# Reshaping a nanobody interface on a YdhG-like domain

The surface our nanobody covers, on a YdhG-like domain-containing protein, has two parts: a largely helical stretch near the start of the chain, and a patch of strands and loops from farther along. Both mix greasy side chains with charged ones.

Here is the target: MAKEKSYEGFTEDERAAMKDRATELKKSARSGTSAKKAETEKQALLDTVAAMPDDDRAIAEALHAIVTKNAPDLAPKTWYGMPAWAKDGQVVLFLKPAGKFKMRYAEVGFSETAQLDDGDIWPTVYAVTTINPAIEKQLTALVKRAAG

And here is the starting nanobody: QVQLVESGGGSVQAGGSLRLSCAASGKTSNIYIFGWFRQAPGKEREGVAALKTRSGTTYYADSVKGRFTVSLDNAKNTVYLQMNSLKPEDTALYYCAADPDYYGGYLAPELYAYWGQGTQVTVSA

The two are predicted to dock like this:
């Protein structure tokens, strides 16, 4: 009853993502030590990526490698069922895969905490259809800047 | 790691007012949203009001719009719930909640990571 009202105005895919988040929070509350929690969250990201369709998986794997190399202070986790990378428990960037969300492209999104401010308007979500060295270079620059 | 402590609960007659406080401590710079929830005996916990810390945007349940106001004192890391024109049906245990990277259903209790212990509000006819 109250839960249904809290979810009004969201699509079915968005509601499913919110249910994934509720599960993630329950799992986090049960994990015990900080080190075990971090390893569990990393494994959840890896499992999520491994289950993706080929095109999404290629983008996700490349992005995870880019973040691991260039912004190692960001911790991998899932966030609303998406791969995400967080600093001090706050998501900095995430990947919204095309398959799960029924879109023509994946999205690499940057949260409010990403250090991307540039005047009074700047992009925070990027459509990504493929991965190649040129796109990896662009993502690397964004990740470095976002992480600060 | 955020700790939340509510205060300001009590008994009041219908039509009266109360102000609840929620003091946050720990990694409070990481809080993106505060929420106020309530649970009456025999009922499920329900959302009352929420406030995004950076934009100041507020949300209210239909049942409290126009009567309740949520606000934040950033210097004290304290969120308030001003409750006016109280009714007996507002009687409940009121909880403060917070989340560091909340997205979506702003009054959905299962989407909040941190919770206080609650403060009782009793409104007599």
């Amino acid at each position: 009853m109250a839960k249904e009202k809290s979810y009004e105005g969201f699509t079915e895919d968005e509601r499913a993502a919110m249910k994934d988040r509720a599960t993630e929070l329950k799992k986090s509350a049960r994990s015990g030590t900080s080190a075990k929690k971090a390893e569990t969250e990393k494994q959840a990201l890896l499992d999520t990526v491994a289950a993706m369709p080929d095109d999404d998986r290629a983008i996700a794997e490349a992005l995870h490698a880019i973040v691991t190399k260039n912004a190692p202070d960001l911790a991998p986790k899932t966030w609303y069922g998406m791969p995400a990378w967080a600093k001090d428990g706050q998501v900095v960037l995430f990947l919204k895969p095309a398959g799960k969300f029924k879109m023509r492209y994946a999205e690499v999104g940057f949260s409010e905490t990403a250090q991307l401010d540039d005047g009074d308007i700047w992009p925070t979500v990027y459509a990504v259809t493929t991965i190649n060295p040129a796109i990896e270079k662009q993502l690397t620059a964004l990740v470095k800047r976002a992480a600060g | 790691q955020v700790q939340l402590v509510e205060s300001g609960g009590g008994s009041v007659q219908a039509g009266g007012s109360l102000r609840l406080s929620c003091a946050a401590s720990g990694k409070t710079s990481n809080i993106y949203i505060f929420g106020w929830f309530r649970q009456a005996p025999g009922k499920e916990r329900e959302g009352v009001a929420a406030l995004k810390t950076r934009s100041g945007t507020t949300y209210y349940a239909d049942s409290v719009k126009g009567r309740f106001t949520v606000s934040l004192d950033n210097a004290k890391n304290t969120v308030y719930l001003q409750m006016n024109s109280l009714k007996p049906e507002d009687t409940a245990l009121y909880y403060c909640a917070a989340d560091p990277d909340y997205y979506g259903g702003y009054l959905a209790p299962e989407l909040y990571a941190y919770w206080g212990q609650g403060t009782q509000v009793t409104v007599s006819a």

Every structure and change in binding here is a computational prediction, with no measurement behind it. Residues are numbered sequentially along each chain, without an antibody scheme. We compare each mutant with the parent sequence, meaning the best design so far.

## D101E

We begin in CDR3, the nanobody's third binding loop. Asp101 forms a salt bridge with the target's Arg21, and both packs against and hydrogen-bonds to its Trp79. Glutamate keeps the charge and adds a carbon.

The mutant is predicted to bind worse, and it has no reliable pose. Perhaps the extra reach is awkward in the loop as it stands.

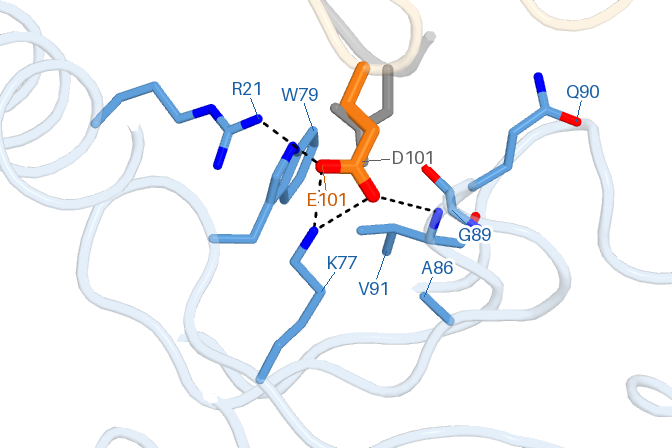
D101E, with the old side chain gray, the new one orange, and target residues including Arg21, Lys77 and Trp79 blue. In every panel, a dashed line is a polar contact in that particular model; the description keeps to bonds found in a majority of the models.

## P100L and L111V

In CDR3, the backbone of Pro100 hydrogen-bonds to the target's Gln90, while Leu111 rests on the target's helical Met18, Arg21 and Ala22. We replace the rigid proline with leucine and shorten Leu111 to valine.

The modelled interaction gets weaker. With the nanobody's placement uncertain, we cannot assign blame, although losing proline may loosen the loop.

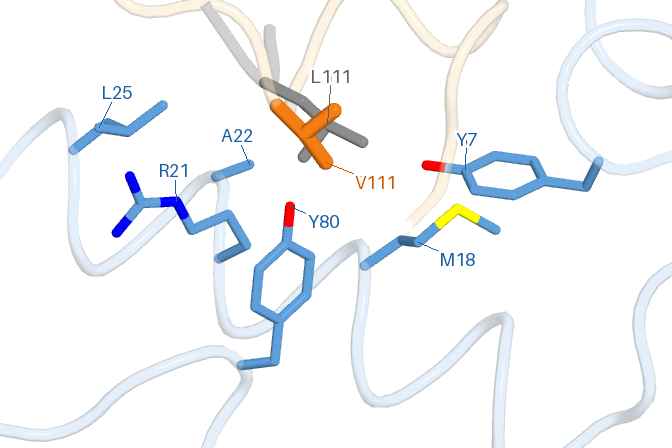
L111V beside target residues Met18, Arg21 and Ala22.

## P100L and D101E

Now the same proline mutation accompanies the longer acid. These neighbours hold the target's Gln90, through Pro100, and its Arg21 and Trp79, through Asp101.

This is a predicted loss, with no trustworthy geometry to inspect. Leucine at 100 evidently does not rescue glutamate in this background.

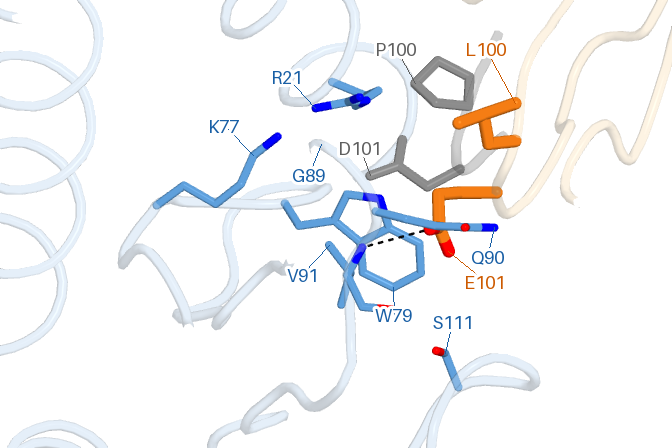
P100L and D101E near the target's Arg21, Trp79 and Gln90.

## F34Y and L111V

Phe34, in CDR1, has no lasting contact with the target. It gains a hydroxyl, while Leu111, lying against the target's Met18, Arg21 and Ala22, becomes valine.

The pair is predicted to weaken binding, and no clear pose emerges. The hydroxyl might disturb the nanobody's own packing, but we cannot separate the two mutations.

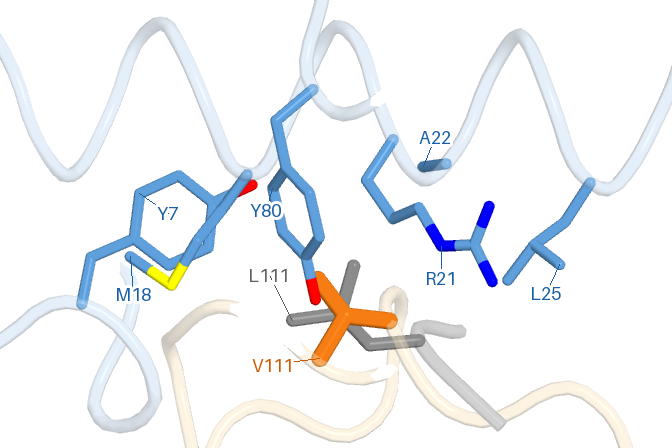
L111V with the target's Met18, Arg21, Ala22 and Leu25.

## R54N

Over in CDR2, Arg54 makes a salt bridge to Glu112 in a target loop. Asparagine is shorter and neutral.

We get a predicted loss. The complex is too uncertain to show new contacts, but removing a positive charge opposite an acid is a plausible cause.

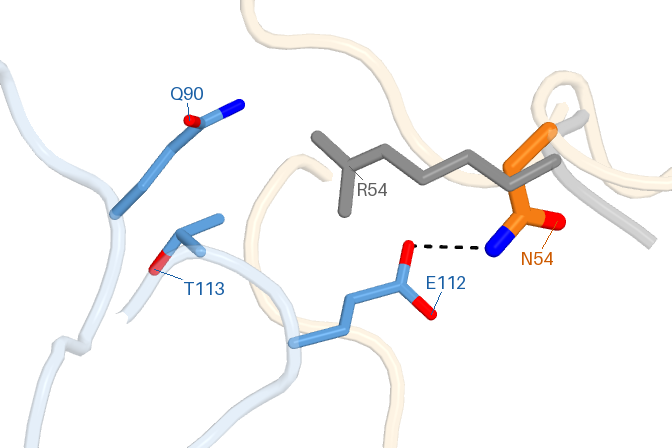
R54N near target residues Gln90, Glu112 and Thr113.

## Y103W and E110N

Back in CDR3, Tyr103 lies against the target's Trp79 and Tyr80, with a backbone hydrogen bond to the latter. The nanobody's Glu110 hydrogen-bonds to the target's Tyr7 and touches Ala22. We enlarge the ring and turn the acid into a short amide.

This mutant is predicted to bind worse and lacks a dependable pose. Crowding at 103 or lost reach at 110 could be responsible.

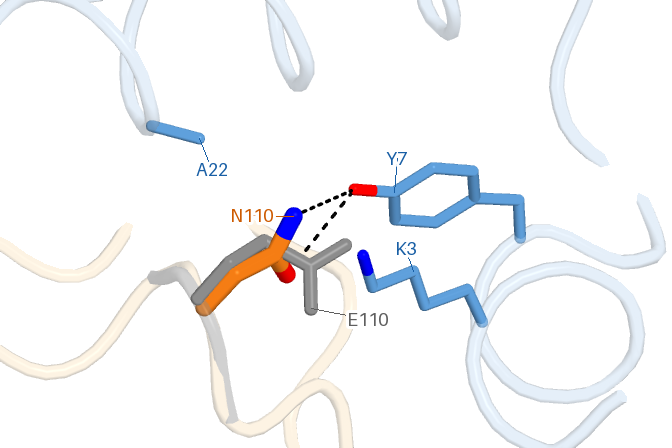
E110N with the target's Lys3, Tyr7 and Ala22.

## S55G and D101S

Ser55 in CDR2, which makes no consistent target contact, becomes glycine. Asp101, the partner of the target's Arg21 and Trp79, becomes a small, neutral serine.

Together they are predicted to weaken binding, and the pose is unresolved. Serine cannot form a salt bridge, which may matter, though glycine's flexibility could contribute. The starting design remains the parent sequence.

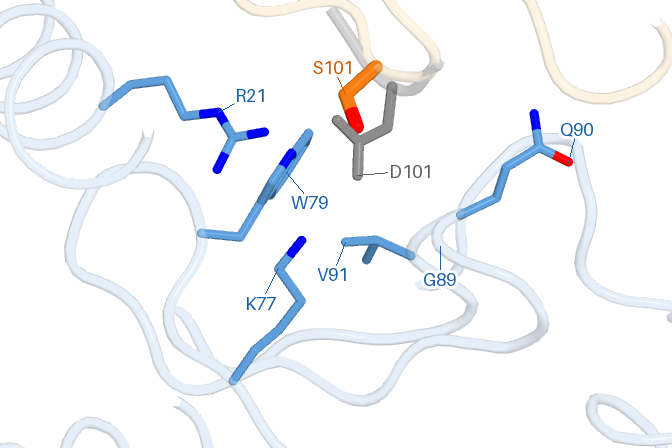
D101S, laid onto the parent sequence's pose, near the target's Arg21, Lys77 and Trp79.

## G104L

Gly104 in CDR3 only grazes the target's Phe10 and Met18. Leucine puts a hydrophobic side chain where there was none.

The modelled interaction gets stronger, and G104L enters the parent sequence. Leu104 nestles against the target's Phe10, Glu14 and Met18, and its backbone hydrogen-bonds to Tyr80. It probably fills a vacant space and buries greasy surface.

The surrounding loop adjusts too. Tyr103 reaches the target's Met82, Asp101 trades its side-chain hydrogen bond to the target's Trp79 for one to the Val91 backbone, and Leu107 loses its backbone bond to the target's Ser6.

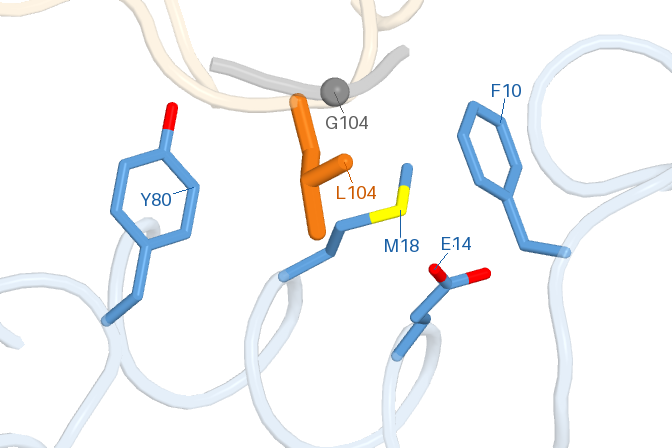
G104L among target residues Phe10, Glu14, Met18 and Tyr80.

## N30L

Asn30 in CDR1 hydrogen-bonds to the backbone of the target's Asp88, and holds Gln90 through packing and its own backbone. Leucine is similar in size but nonpolar.

Predicted binding is about the same, so we keep asparagine. Leu30 loses the Asp88 bond but preserves the Gln90 contacts, suggesting that the side-chain bond adds little overall.

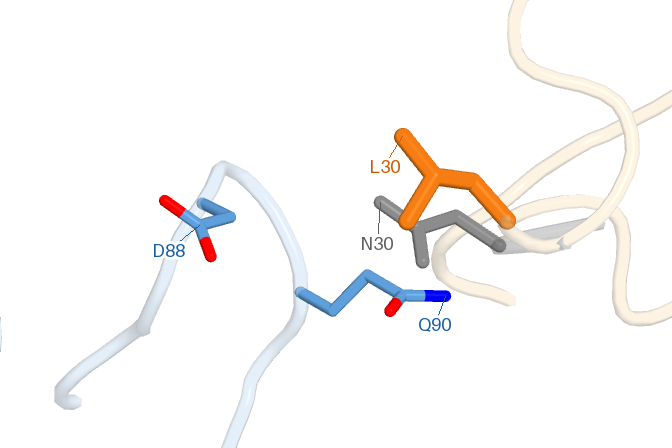
N30L beside the target's Asp88 and Gln90.

## Y102Q and Y112V

These CDR3 tyrosines hardly meet the target: Tyr102 brushes its Trp79 and Tyr80, and Tyr112 its Leu25. They become glutamine and valine, respectively.

The mutant is predicted to bind far worse, with no convincing pose. Such faint contacts do not explain so large a loss. One or both side chains may support the shape of CDR3 in a way these replacements cannot.

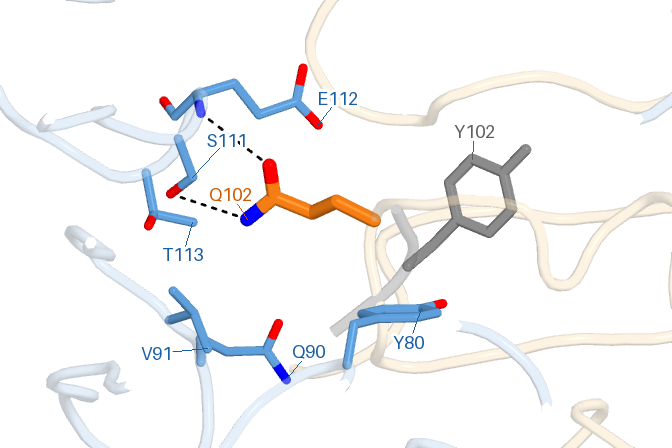
Y102Q with target residues including Tyr80, Gln90 and Glu112.

## E110Q

Glu110 in CDR3 hydrogen-bonds to the target's Tyr7 and packs against both Tyr7 and Ala22. Glutamine keeps the length and removes the charge.

The result is a predicted loss, and glutamate stays. Gln110 bonds to the target's Ser6 instead, and the nanobody's Glu44 meets the target's Ala2. Meanwhile Arg54 loses its bridge to the target's Glu112, and Tyr103 leaves the target's Met82. The cost may come from giving up Tyr7, or from this wider shift.

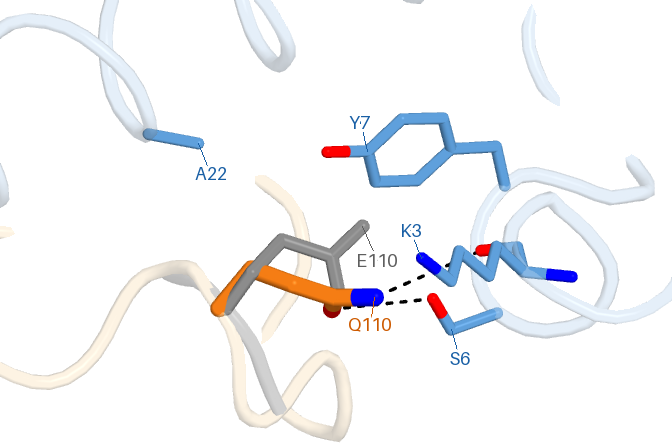
E110Q near the target's Ser6, Tyr7 and Ala22.

## Y102F and L111V

We remove the hydroxyl from Tyr102, at the fringe of the target's Trp79 and Tyr80. We also trim Leu111, which sits on the target's Met18, Arg21 and Ala22, to valine.

This mutant is predicted to bind better, and both mutations carry forward. Phe102 stays peripheral. Val111 keeps the target's Met18 and Arg21 and exchanges Ala22 for Tyr80. The nanobody's Asp99 gains a salt bridge to Arg21, while its Arg54 loses the one to Glu112.

The loop may be seating better against the helix. But L111V also appeared in two predicted losses, so its effect may depend on context, and neither mutation earns sole credit.

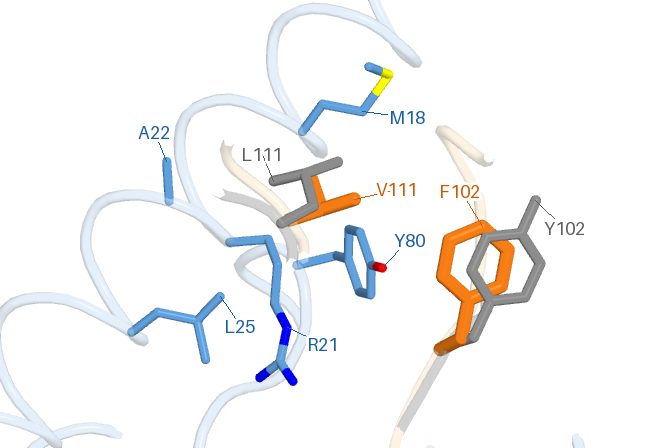
Y102F and L111V with target residues Met18, Arg21, Ala22 and Tyr80.

## D101E and A108V

Asp101 now bridges to the target's Lys77, packs against Trp79, Gln90 and Val91, and hydrogen-bonds with Trp79 and Val91. Ala108, also in CDR3, just skims the target's Ser6 and Met18. We enlarge both, to glutamate and valine.

The pair is predicted to strengthen binding and joins the parent sequence. Glu101 bridges to both Arg21 and Lys77 and adds packing against Gly89. Val108 presses on the target's Ser6, Tyr7 and Met18, while the nanobody's Glu110 lets go of Tyr7.

Longer reach and extra hydrophobic contact could both help. Remember that D101E alone was a predicted loss at the start: either the altered loop now accommodates it, or valine outweighs its cost.

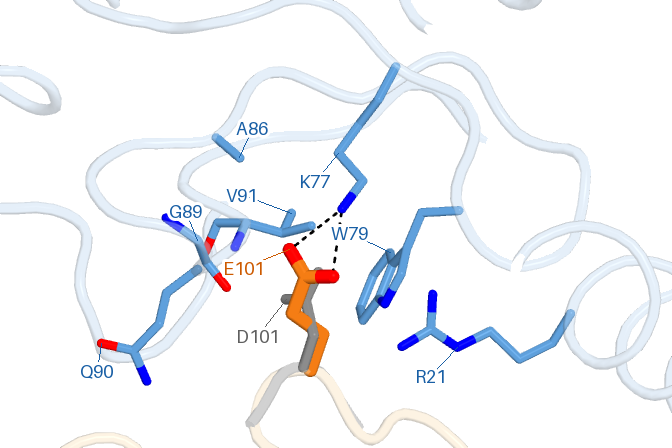
D101E among the target's Arg21, Lys77, Trp79, Gly89 and Val91.

## Y103M

Tyr103 in CDR3 covers the target's Trp79, Tyr80 and Met82, and its backbone bonds to Tyr80. Methionine swaps the ring for a flexible hydrophobic chain.

The modelled interaction is essentially unchanged, and tyrosine stays. Met103 keeps those contacts, though Glu101 no longer packs against the target's Trp79. Hydrophobic coverage may matter more here than aromaticity.

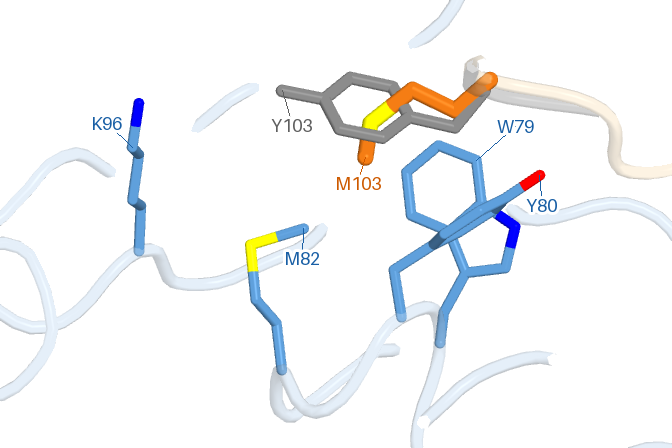
Y103M against target residues Trp79, Tyr80 and Met82.

## N30H and E110Q

Asn30, which contacts the target's Asp88 and Gln90, becomes histidine. Glu110, here bridging to the target's Lys3 and touching Ala22, becomes glutamine.

There is no clear predicted gain or loss, so neither is kept. His30 retains the hydrogen bonds and adds packing against Asp88. Gln110 trades its contacts for a bond to the target's Ser6, and Val108 picks up the target's Phe10. These exchanges may cancel, or may each matter little.

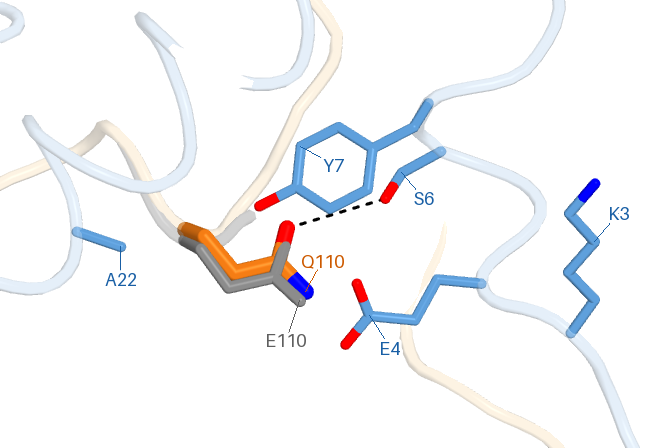
E110Q beside the target's Lys3, Ser6 and Ala22.

## F102L

Phe102 in CDR3 makes only glancing contact with the target's Trp79 and Tyr80. Leucine is smaller but still hydrophobic.

We get a predicted gain, and Leu102 enters the parent sequence. It merely brushes Tyr80. Elsewhere, Asp99 loses its bridge to the target's Arg21, and Glu101 and Leu104 stop packing against the target's Gly89 and Phe10, respectively. The contacts do not explain the gain; leucine may fit better within the loop itself.

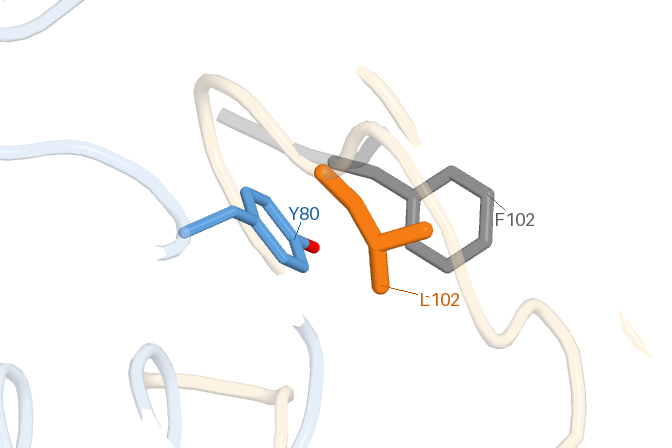
F102L next to the target's Tyr80.

## E110Q

In this parent sequence, Glu110 sits only loosely near the target's Ser6, Tyr7, Ala22 and Leu25. We neutralize it to glutamine.

Predicted binding holds about level, and glutamate remains. Gln110 hydrogen-bonds to Ser6 and leans on Tyr7. This mutation may have been costly earlier because glutamate then had a firm hold on Tyr7 to lose.

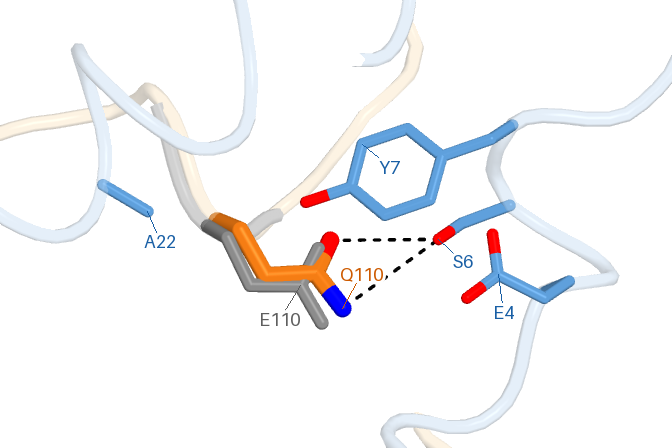
E110Q with target residues Glu4, Ser6, Tyr7 and Ala22.

## D101E, Y102L, G104L, A108V and L111V together

The best design overall is the F102L mutant: QVQLVESGGGSVQAGGSLRLSCAASGKTSNIYIFGWFRQAPGKEREGVAALKTRSGTTYYADSVKGRFTVSLDNAKNTVYLQMNSLKPEDTALYYCAADPELYLGYLVPEVYAYWGQGTQVTVSA

It carries five mutations, all in CDR3, with position 102 reaching leucine by way of phenylalanine. It is predicted to bind far better than the starting nanobody, and its interface is modelled with confidence.

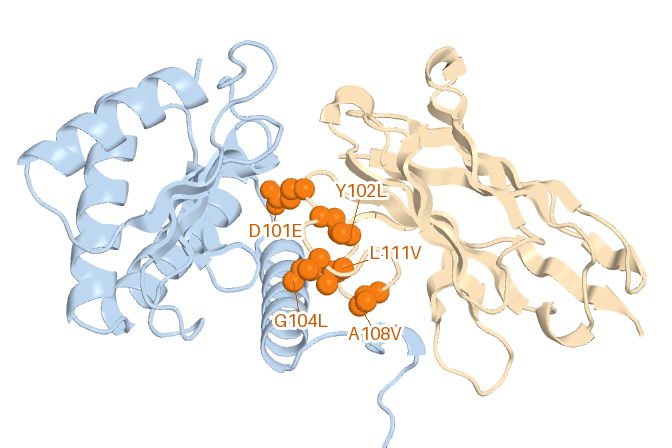
The whole final complex, with the target pale blue, the nanobody pale orange, and side chains that differ from the start as orange spheres.

So what does this target want? The predictions favor aliphatic side chains around its Met18. The nanobody's Leu104, Val108 and Val111 all converge there, and between them also cover the target's Tyr7, Phe10, Glu14 and Arg21. Of these, only Leu104 shows its predicted benefit in isolation.

They also favor an acid at nanobody position 101, where glutamate in the final loop reaches the target's Arg21 and Lys77, and tyrosine or methionine at 103, over the target's Trp79 and Tyr80. Backbone hydrogen bonds tie this stretch to Trp79, Tyr80 and Gln90. In CDR1, Asn30 holds the target's Asp88 and Gln90, and Tyr32 bonds to its Glu112. Nanobody position 102 does best with leucine, despite scarcely meeting the target.

The predictions argue against asparagine at 54 in the starting design, against the mutants that lose Pro100 or the charge at 101, and most strongly against Y102Q with Y112V. They offer no gain from the replacements tried at 30 or 110. Above all, they favor a CDR3 that covers the helical patch with hydrophobic side chains while keeping an acid within reach of the target's positive charges.